The target was a single-stranded DNA-binding protein from Flavobacteriales, or possibly one domain of it.

Target sequence: MDIIGNIYSREAAEQKTETFRVQKFMLDASYFDNYTQTNRENFLKMQVKNAGIEKLAAIPDGSRVKVFFSIDGGFYDKGDGTKGHAQNLSAFNFEVIKLAENKPATPAAPAPQETDF

Starting nanobody, numbered sequentially along the chain: EVQLVESGGGLVQPGGSLRLSCAASDYTFRINLMGWYRQAPGKGREFVAAISSDGQRGYADSVKGRFTISRDNSKNTVYLQMNSLRAEDTAVYYCAAWLGRGVGFDYWGQGTQVTVSS

Computed backbone of the complex, before any changes:
């Protein structure tokens, strides 16, 4: 599966085990709906794993990319005899459409904003 | 297959300069992004700089203002000009290339040593 959007923000990479790292990022996949003639917000929290973290490091916030991803889902034991469920959008490759020119790191935004900084 | 060959590493004093080169041989795929990574002993490989096929550039915060990435399209070569070098810049520097064709290919050079020492 693939989707086009702008890298909006990223979290710090997390070491989950000795051999497994993950990094969450937000993709602004907002689009113009030609049928309704309106802008539709679409902000997707995605993740990269292991070597994908190195690829994401080369792509500054604000860059426009095609993200190649899979949807991962699974049950896990909650420790009380019941199961939880988790699902993630896992990016495994990127095509850079437009690399943002280097600028200061963007602070993590709590929500999409109408005003630019 | 794209093969990446780095050159230009060496020993330099703090405050000095080096210029790294990375030549892409036998160019059979469009390269979407080329860049430099570095790995110091006992540390993970970290991003340094990248240049897109249309010449847009990105840098890690730790090197911004000191390092400049550039590209010679006629030679399929990417350069990293490293100025005001510091001891913490000591690492093996790797060239990398990514293709932009919906199926990602990763190509890495063998690395070139940069040592900054008084």
């Amino acid at each position: 599966m693939d989707i086009i959007g702008n890298i909006y923000s990223r979290e710090a990479a997390e070491q989950k085990t000795e051999t497994f790292r993950v990094q969450k990022f937000m993709l602004d996949a907002s689009y113009f709906d030609n049928y309704t003639q309106t802008n539709r917000e679409n902000f997707l929290k995605m993740q990269v794993k292991n070597a994908g973290i190195e690829k994401l490091a080369a792509i500054p916030d604000g860059s426009r990319v095609k993200v190649f991803f899979s949807i991962d889902g699974g049950f896990y034991d909650k420790g009380d005899g019941t199961k939880g469920h988790a699902q993630n959008l896992s990016a495994f490759n990127f095509e850079v459409i437009k690399l943002a020119e280097n600028k200061p790191a963007t602070p993590a935004a709590p929500a999409p904003q109408e005003t630019d900084f | 297959e794209v093969q990446l060959v780095e050159s230009g590493g060496g020993l330099v004093q703090p405050g000095g300069s080096l210029r790294l080169s990375c030549a892409a041989s036998d160019y059979t795929f469009r390269i979407n992004l080329m860049g430099w990574y570095r790995q110091a002993p006992g540390k993970g490989r970290e991003f340094v700089a990248a240049i897109s096929s249309d010449g847009q550039r990105g840098y890690a915060d730790s090197v911004k203002g000191r390092f400049t990435i550039s590209r010679d399209n006629s030679k399929n070569t990417v350069y990293l000009q490293m100025n005001s070098l510091r001891a913490e810049d000591t690492a093996v520097y790797y060239c990398a290339a990514w293709l932009g064709r919906g199926v990602g290919f990763d190509y890495w050079g063998q690395g070139t040593q940069v040592t900054v020492s008084s």

Nothing was tested at the bench; all structures and effects on binding are a model's predictions.

The first variant combined Q56V in CDR2 with G102V in CDR3. The binder's Gln56 had rested against the target's Leu99 and hydrogen-bonded to its backbone, while Gly102 only grazed the target's Phe68. The pair was predicted to destabilize the complex severely, and no reliable pose emerged. Valine has no side-chain group to make that hydrogen bond, a plausible cost, although either mutation could have been responsible.

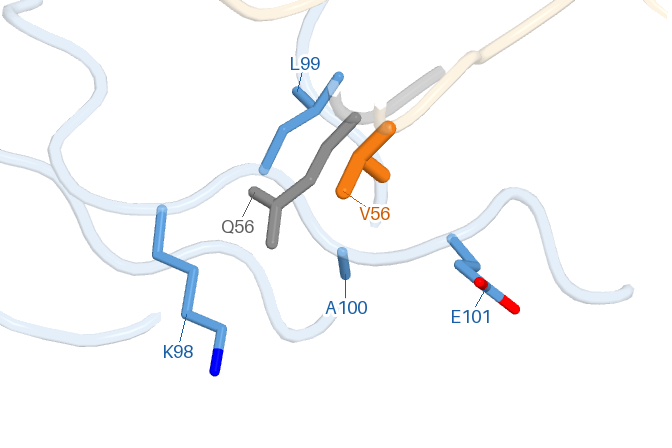
Q56V beside the target's Lys98 to Glu101, with the old side chain in gray, the new one in orange and target residues in blue. Throughout, dashed lines are the polar contacts of just the one model drawn; the text goes by what most predictions agree on, which may be fewer bonds.

G58L placed a leucine in CDR2, where glycine had brushed the target's Leu99 and Asn102. Predicted binding was greatly impaired, and the nanobody could not be placed with confidence. A branched, wholly nonpolar side chain may have been a poor match for this spot.

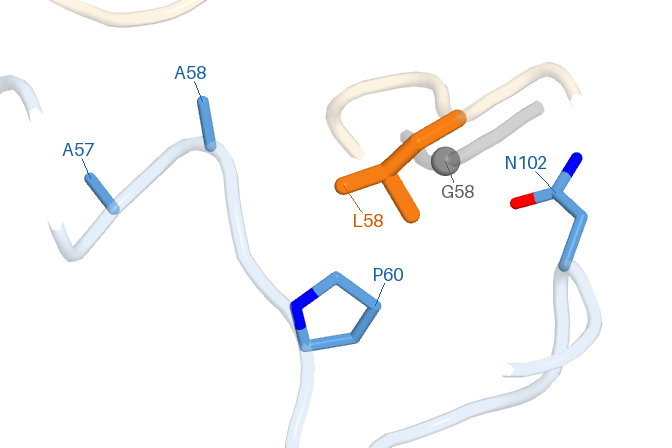
G58L with the target's Ala57, Ala58, Pro60 and Asn102.

In CDR1, N32M replaced an asparagine that lay against the target's Val96 and hydrogen-bonded to its backbone. This was predicted to destabilize the complex badly, leaving the binding mode uncertain. Methionine is longer and lacks an amide, so it probably could not satisfy the backbone of that target strand.

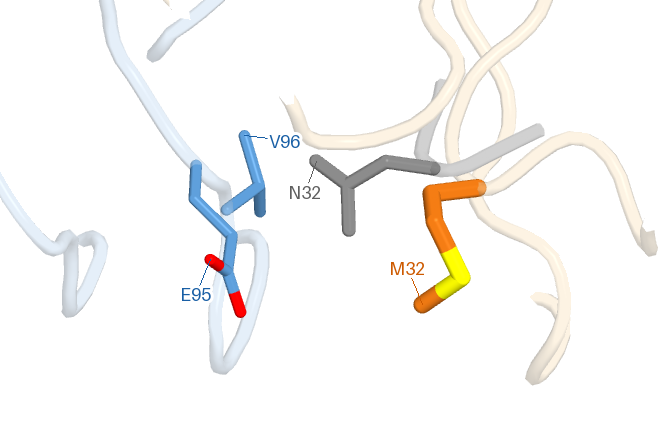
N32M, overlaid on the parent's pose, with the target's Glu95 and Val96.

Ser52 of CDR2 sat against the target's Leu99, and S52F enlarged it to an aromatic ring. The model predicted a severe impairment of binding and found no convincing arrangement. Phenylalanine often pairs well with leucine, but where a serine already made contact there was probably no room for it.

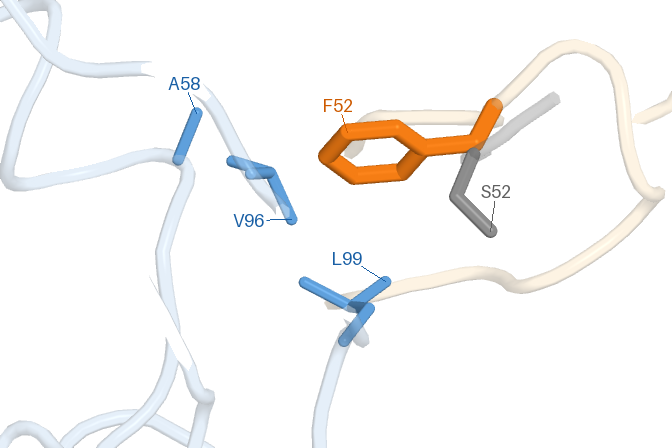
S52F with the target's Ala58, Val96 and Leu99.

Y59L and G100D were made together. The backbone of the binder's Tyr59 had hydrogen-bonded to the target's Asn102, and Gly100 in CDR3 had lightly touched the target's Glu95. The complex was predicted to be much less stable, with no dependable pose. An aspartate beside a glutamate invites repulsion, but the loss of the tyrosine could have mattered as much.

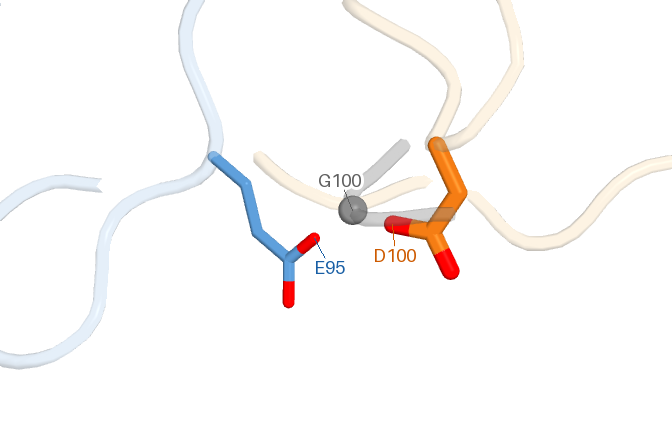
G100D with the target's Glu95.

D106F changed the CDR3 aspartate that formed a salt bridge with the target's Lys55. It was predicted to impair binding sharply, and the model settled on no clear pose. The simplest reading was that the lysine had lost its countercharge and a neutral ring could not compensate.

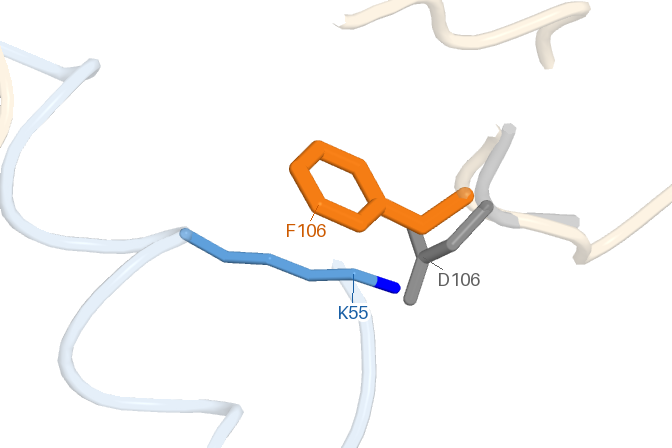
D106F, superimposed on the parent's pose, with the target's Lys55.

R57E reversed a charge in CDR2, where arginine had made glancing contact with the target loop from Leu99 to Asn102. The mutation was predicted to destabilize the complex. The glutamate still brushed the target's Leu99, Ala100 and Asn102, but no longer Glu101. That acidic residue may have favored a positive neighbor, even without a steady salt bridge.

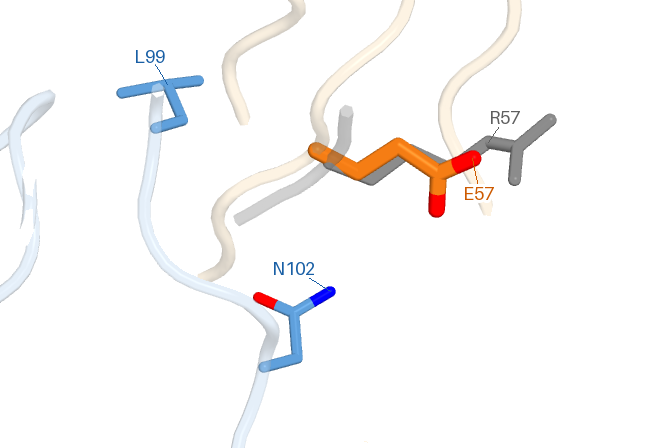
R57E with the target's Leu99 and Asn102.

G104H added an imidazole to CDR3 at a glycine that had only skimmed the target's Asn93. A large loss of stability was predicted for the complex, and its geometry was left unresolved. So faint a contact did not explain this; perhaps the loop needed a backbone conformation that glycine adopts more easily.

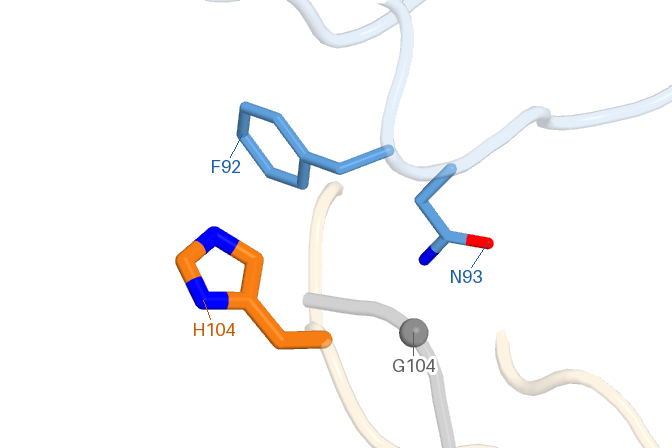
G104H with the target's Phe92 and Asn93.

The binder's Ala50, in CDR2, was just within reach of the target's Ala58 and Leu99 when A50F was introduced. Binding was predicted to be heavily impaired, and no trustworthy pose was obtained. As at Ser52, the ring may have needed more space than the interface offered near the target's Leu99.

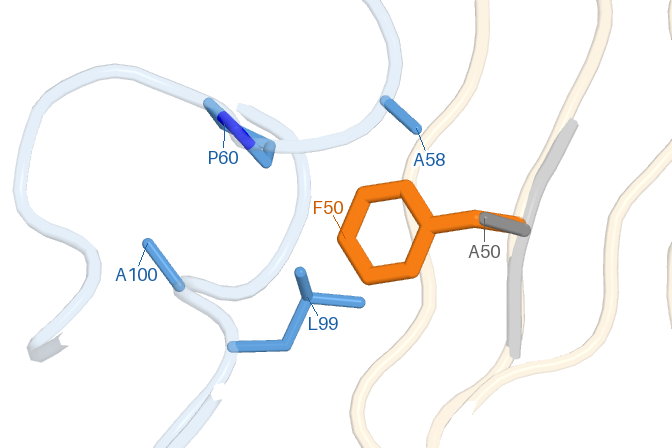
A50F, laid onto the parent's pose, with the target's Ala58, Pro60, Leu99 and Ala100.

L33I exchanged the CDR1 leucine lying against the target's Leu99 for its isomer. It was predicted to destabilize the complex greatly, and the nanobody's position became uncertain. Size and hydrophobicity were essentially unchanged, which pointed to shape: isoleucine branches closer to the backbone and may not have fitted the same space.

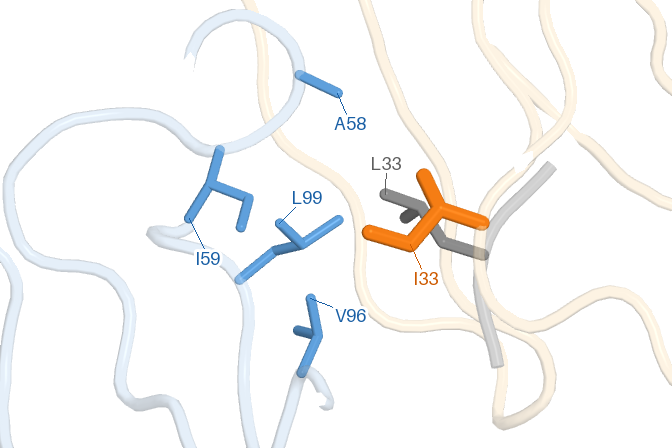
L33I with the target's Ala58, Ile59, Val96 and Leu99.

Q56H and R57F altered adjacent CDR2 residues, the glutamine that bonded to the backbone of the target's Leu99 and the arginine that skirted the same loop. Together they were predicted to impair binding profoundly, with no credible pose. Histidine may have lacked glutamine's reach, and phenylalanine removed the positive charge near the target's Glu101. Their effects could not be separated.

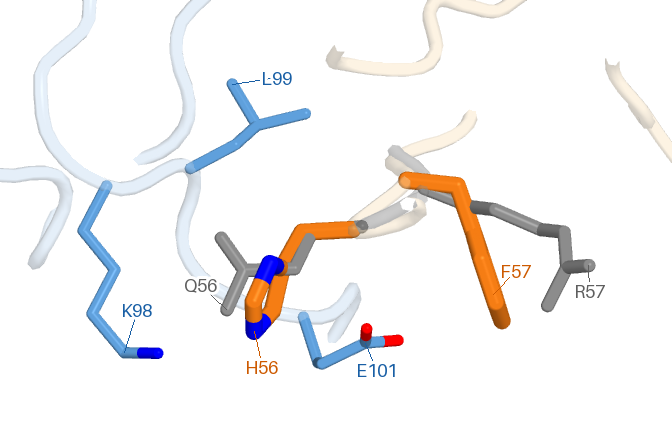
Q56H and R57F, overlaid on the parent's pose, with the target's Lys98, Leu99 and Glu101.

Y59V, made alone, replaced the binder tyrosine whose backbone bonded to the target's Asn102. The prediction was a destabilized complex, without a well-defined pose. Valine can in principle make the same backbone bond, so the contacts offered no direct explanation. Since the variant with leucine here had also fallen short, the aromatic ring may have helped support this part of the nanobody.

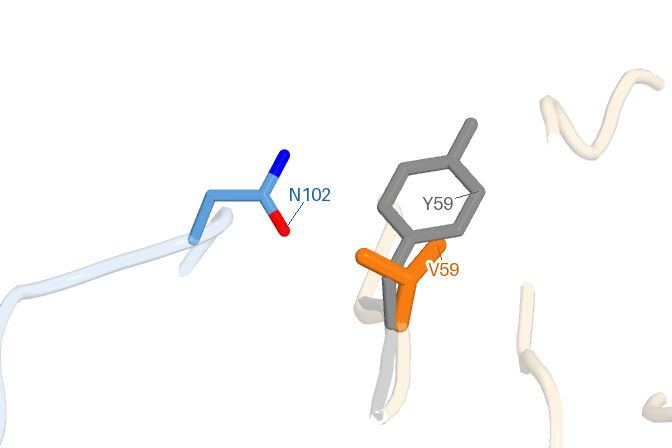
Y59V with the target's Asn102.

G58R and G100A gave side chains to two binder glycines, one brushing the target's Leu99 and Asn102, the other its Glu95. This variant was predicted to impair binding. Arg58 packed against the target's Ala58 and Pro60, and the binder's Ala100 still only grazed Glu95. Elsewhere, framework Arg45 lost its salt bridge to the target's Glu54. One or both mutations may have shifted the nanobody enough to trade that bridge for less useful packing.

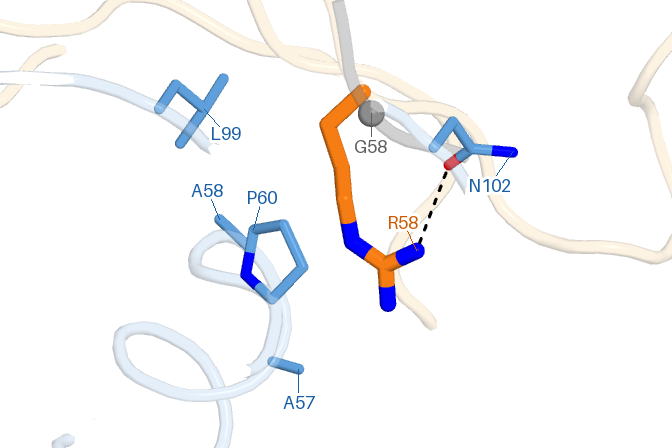
G58R with the target's Ala57, Ala58, Pro60, Leu99 and Asn102.

G58N put an asparagine at the same CDR2 glycine, with its faint contacts to the target's Leu99 and Asn102. It was predicted to stabilize the complex and became the parent sequence. Asn58 hydrogen-bonded to the backbone of the target's Ala58 and packed against Pro60. A short amide seemed to suit the end of this target helix: leucine could offer no such bond, and the much longer arginine had packed there without making one.

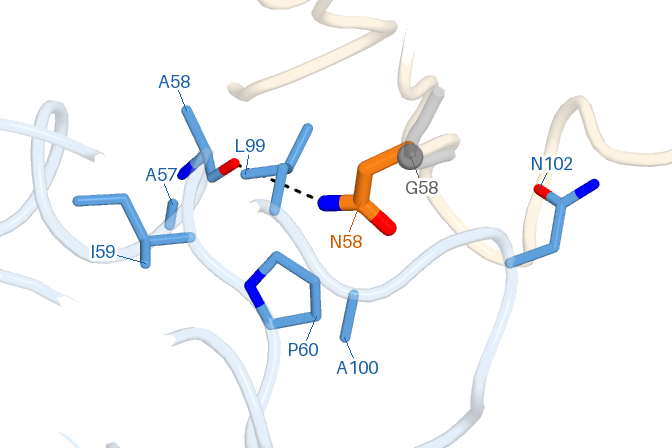
G58N with the target's Ala57 to Pro60, Leu99, Ala100 and Asn102.

On that background, R101G removed the side chain of a CDR3 arginine whose backbone hydrogen-bonded to the target's Asn93. The model predicted improved binding, and the mutation joined G58N in the parent sequence. Gly101 kept the bond to Asn93 and also bonded through its backbone to the target's Glu95. Glycine's flexibility probably let the loop lie closer along this target strand.

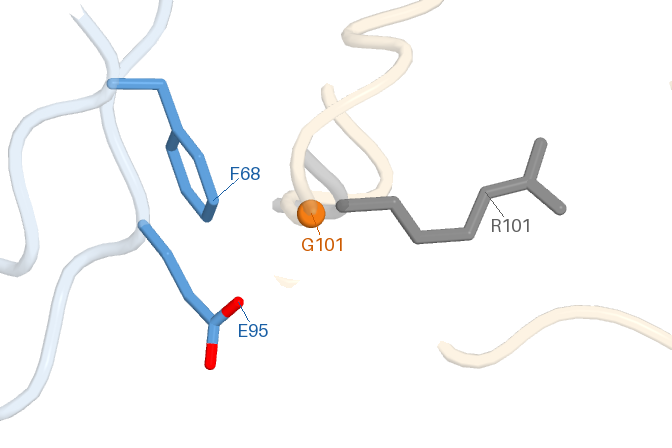
R101G with the target's Phe68 and Glu95.

W98L replaced the CDR3 tryptophan that lay against the target's Lys55. The complex was predicted to be strongly destabilized, and no secure pose was found. An aromatic face can cover a lysine's aliphatic chain and interact with its charge, and leucine was probably a poor substitute in both respects.

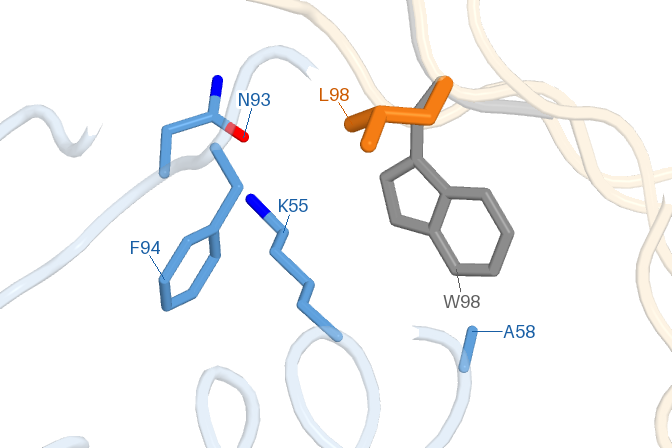
W98L with the target's Lys55, Ala58, Asn93 and Phe94.

L33R was paired with G102N. The binder's Leu33 had packed against the target's Leu99, and Gly102 now lightly touched both Phe68 and Phe92 of the target. Predicted binding was drastically impaired, with the pose in doubt. Both mutations brought polar groups to hydrophobic partners. The sensitivity of position 33 to isoleucine made the arginine a suspect, but the asparagine was not tested alone.

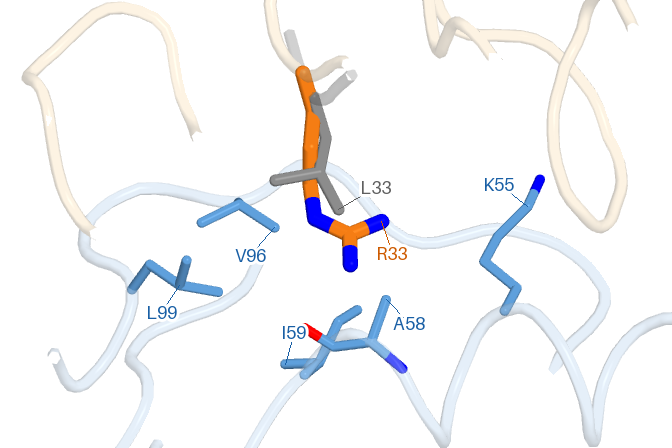
L33R, superimposed on the parent's pose, with the target's Lys55, Ala58, Ile59, Val96 and Leu99.

G101F and V103L both enlarged CDR3 residues. Gly101 had made backbone bonds to the target's Asn93 and Glu95, whereas Val103 had no persistent contact with the target. The combination was predicted to destabilize the complex. Phe101 lost those bonds and merely grazed Glu95, Leu103 brushed Asn93, and the backbone of the binder's Gly102 took over the bond to Asn93. The loop had apparently shifted, consistent with a preference for glycine at position 101, though V103L may have contributed.

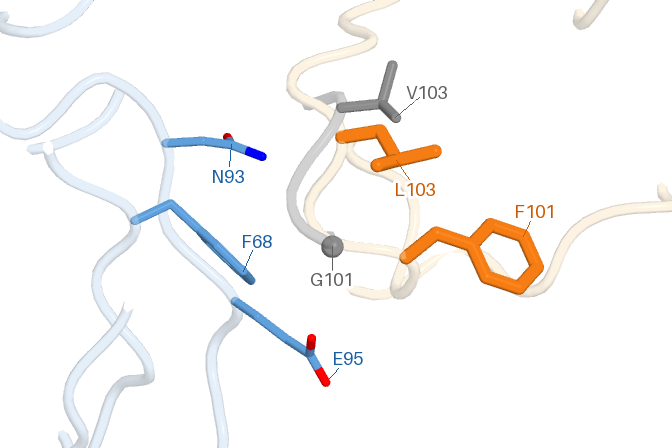
G101F and V103L with the target's Phe68, Asn93 and Glu95.

W98F and G102F introduced two phenylalanines into CDR3, in place of the tryptophan against the target's Lys55 and the glycine skimming its Phe68 and Phe92. They were predicted to improve binding, and both were kept. Phe98 preserved the packing on Lys55, supporting the idea that an aromatic ring mattered there. Phe102 packed against Phe68 and Phe92, turning a marginal contact into an aromatic cluster. That was an attractive explanation, but neither mutation was isolated, and the earlier valine and asparagine at position 102 had also come with other changes.

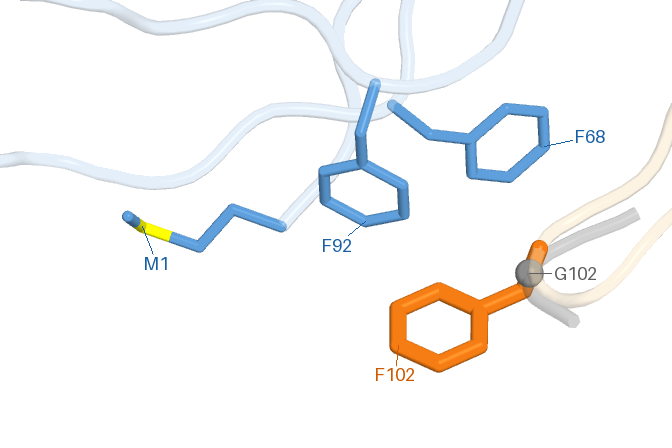
G102F with the target's Met1, Phe68 and Phe92.

This variant, carrying G58N, W98F, R101G and G102F, was the best of the run. It was predicted to form a far more stable complex than the starting nanobody, and its interface was modelled with confidence.

Final sequence: EVQLVESGGGLVQPGGSLRLSCAASDYTFRINLMGWYRQAPGKGREFVAAISSDGQRNYADSVKGRFTISRDNSKNTVYLQMNSLRAEDTAVYYCAAFLGGFVGFDYWGQGTQVTVSS

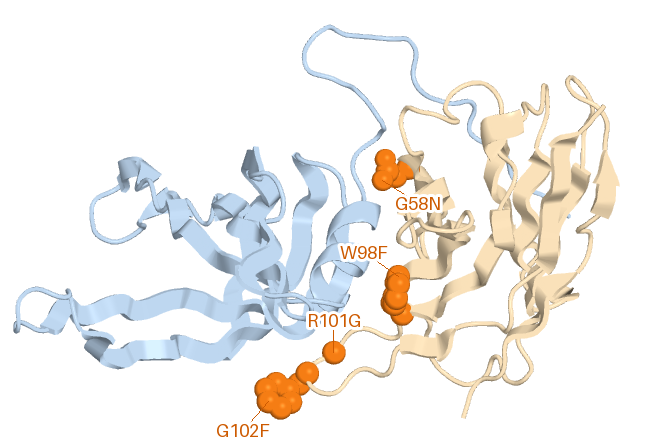
The final complex, with the target in pale blue, the nanobody in pale orange and the side chains that differ from the start as orange spheres.

Taken together, the predictions favored a binder that met the target's backbone with well-placed polar groups. Asn32 bonded to the target's Val96, Gln56 to its Leu99 and Asn58 to its Ala58, while the backbone of Gly101 engaged its Asn93 and Glu95. Around the target's Leu99, the preference was for a close fit, with leucine at binder position 33 and small residues at 50 and 52.

On the target helix, Lys55 was best served by an aromatic ring at binder position 98 and aspartate at 106. The framework contributed too, with Tyr37 and Arg45 holding the target's Glu54, Phe47 covering its Ala57 and Ala58, and Lys64 touching Asn102 in the target's loop; none of these was mutated. The target's Phe68 and Phe92 accommodated a phenylalanine at binder position 102.

The predictions argued against bulky rings at binder positions 50 and 52, an acid at 57, leucine at 58, and giving up the hydrogen-bonding amides, Tyr59, the salt bridges or the glycines at 101 and 104. A faint contact was no guarantee of spare room, and added side chains were favored where they found a matching partner while leaving the salt bridges intact.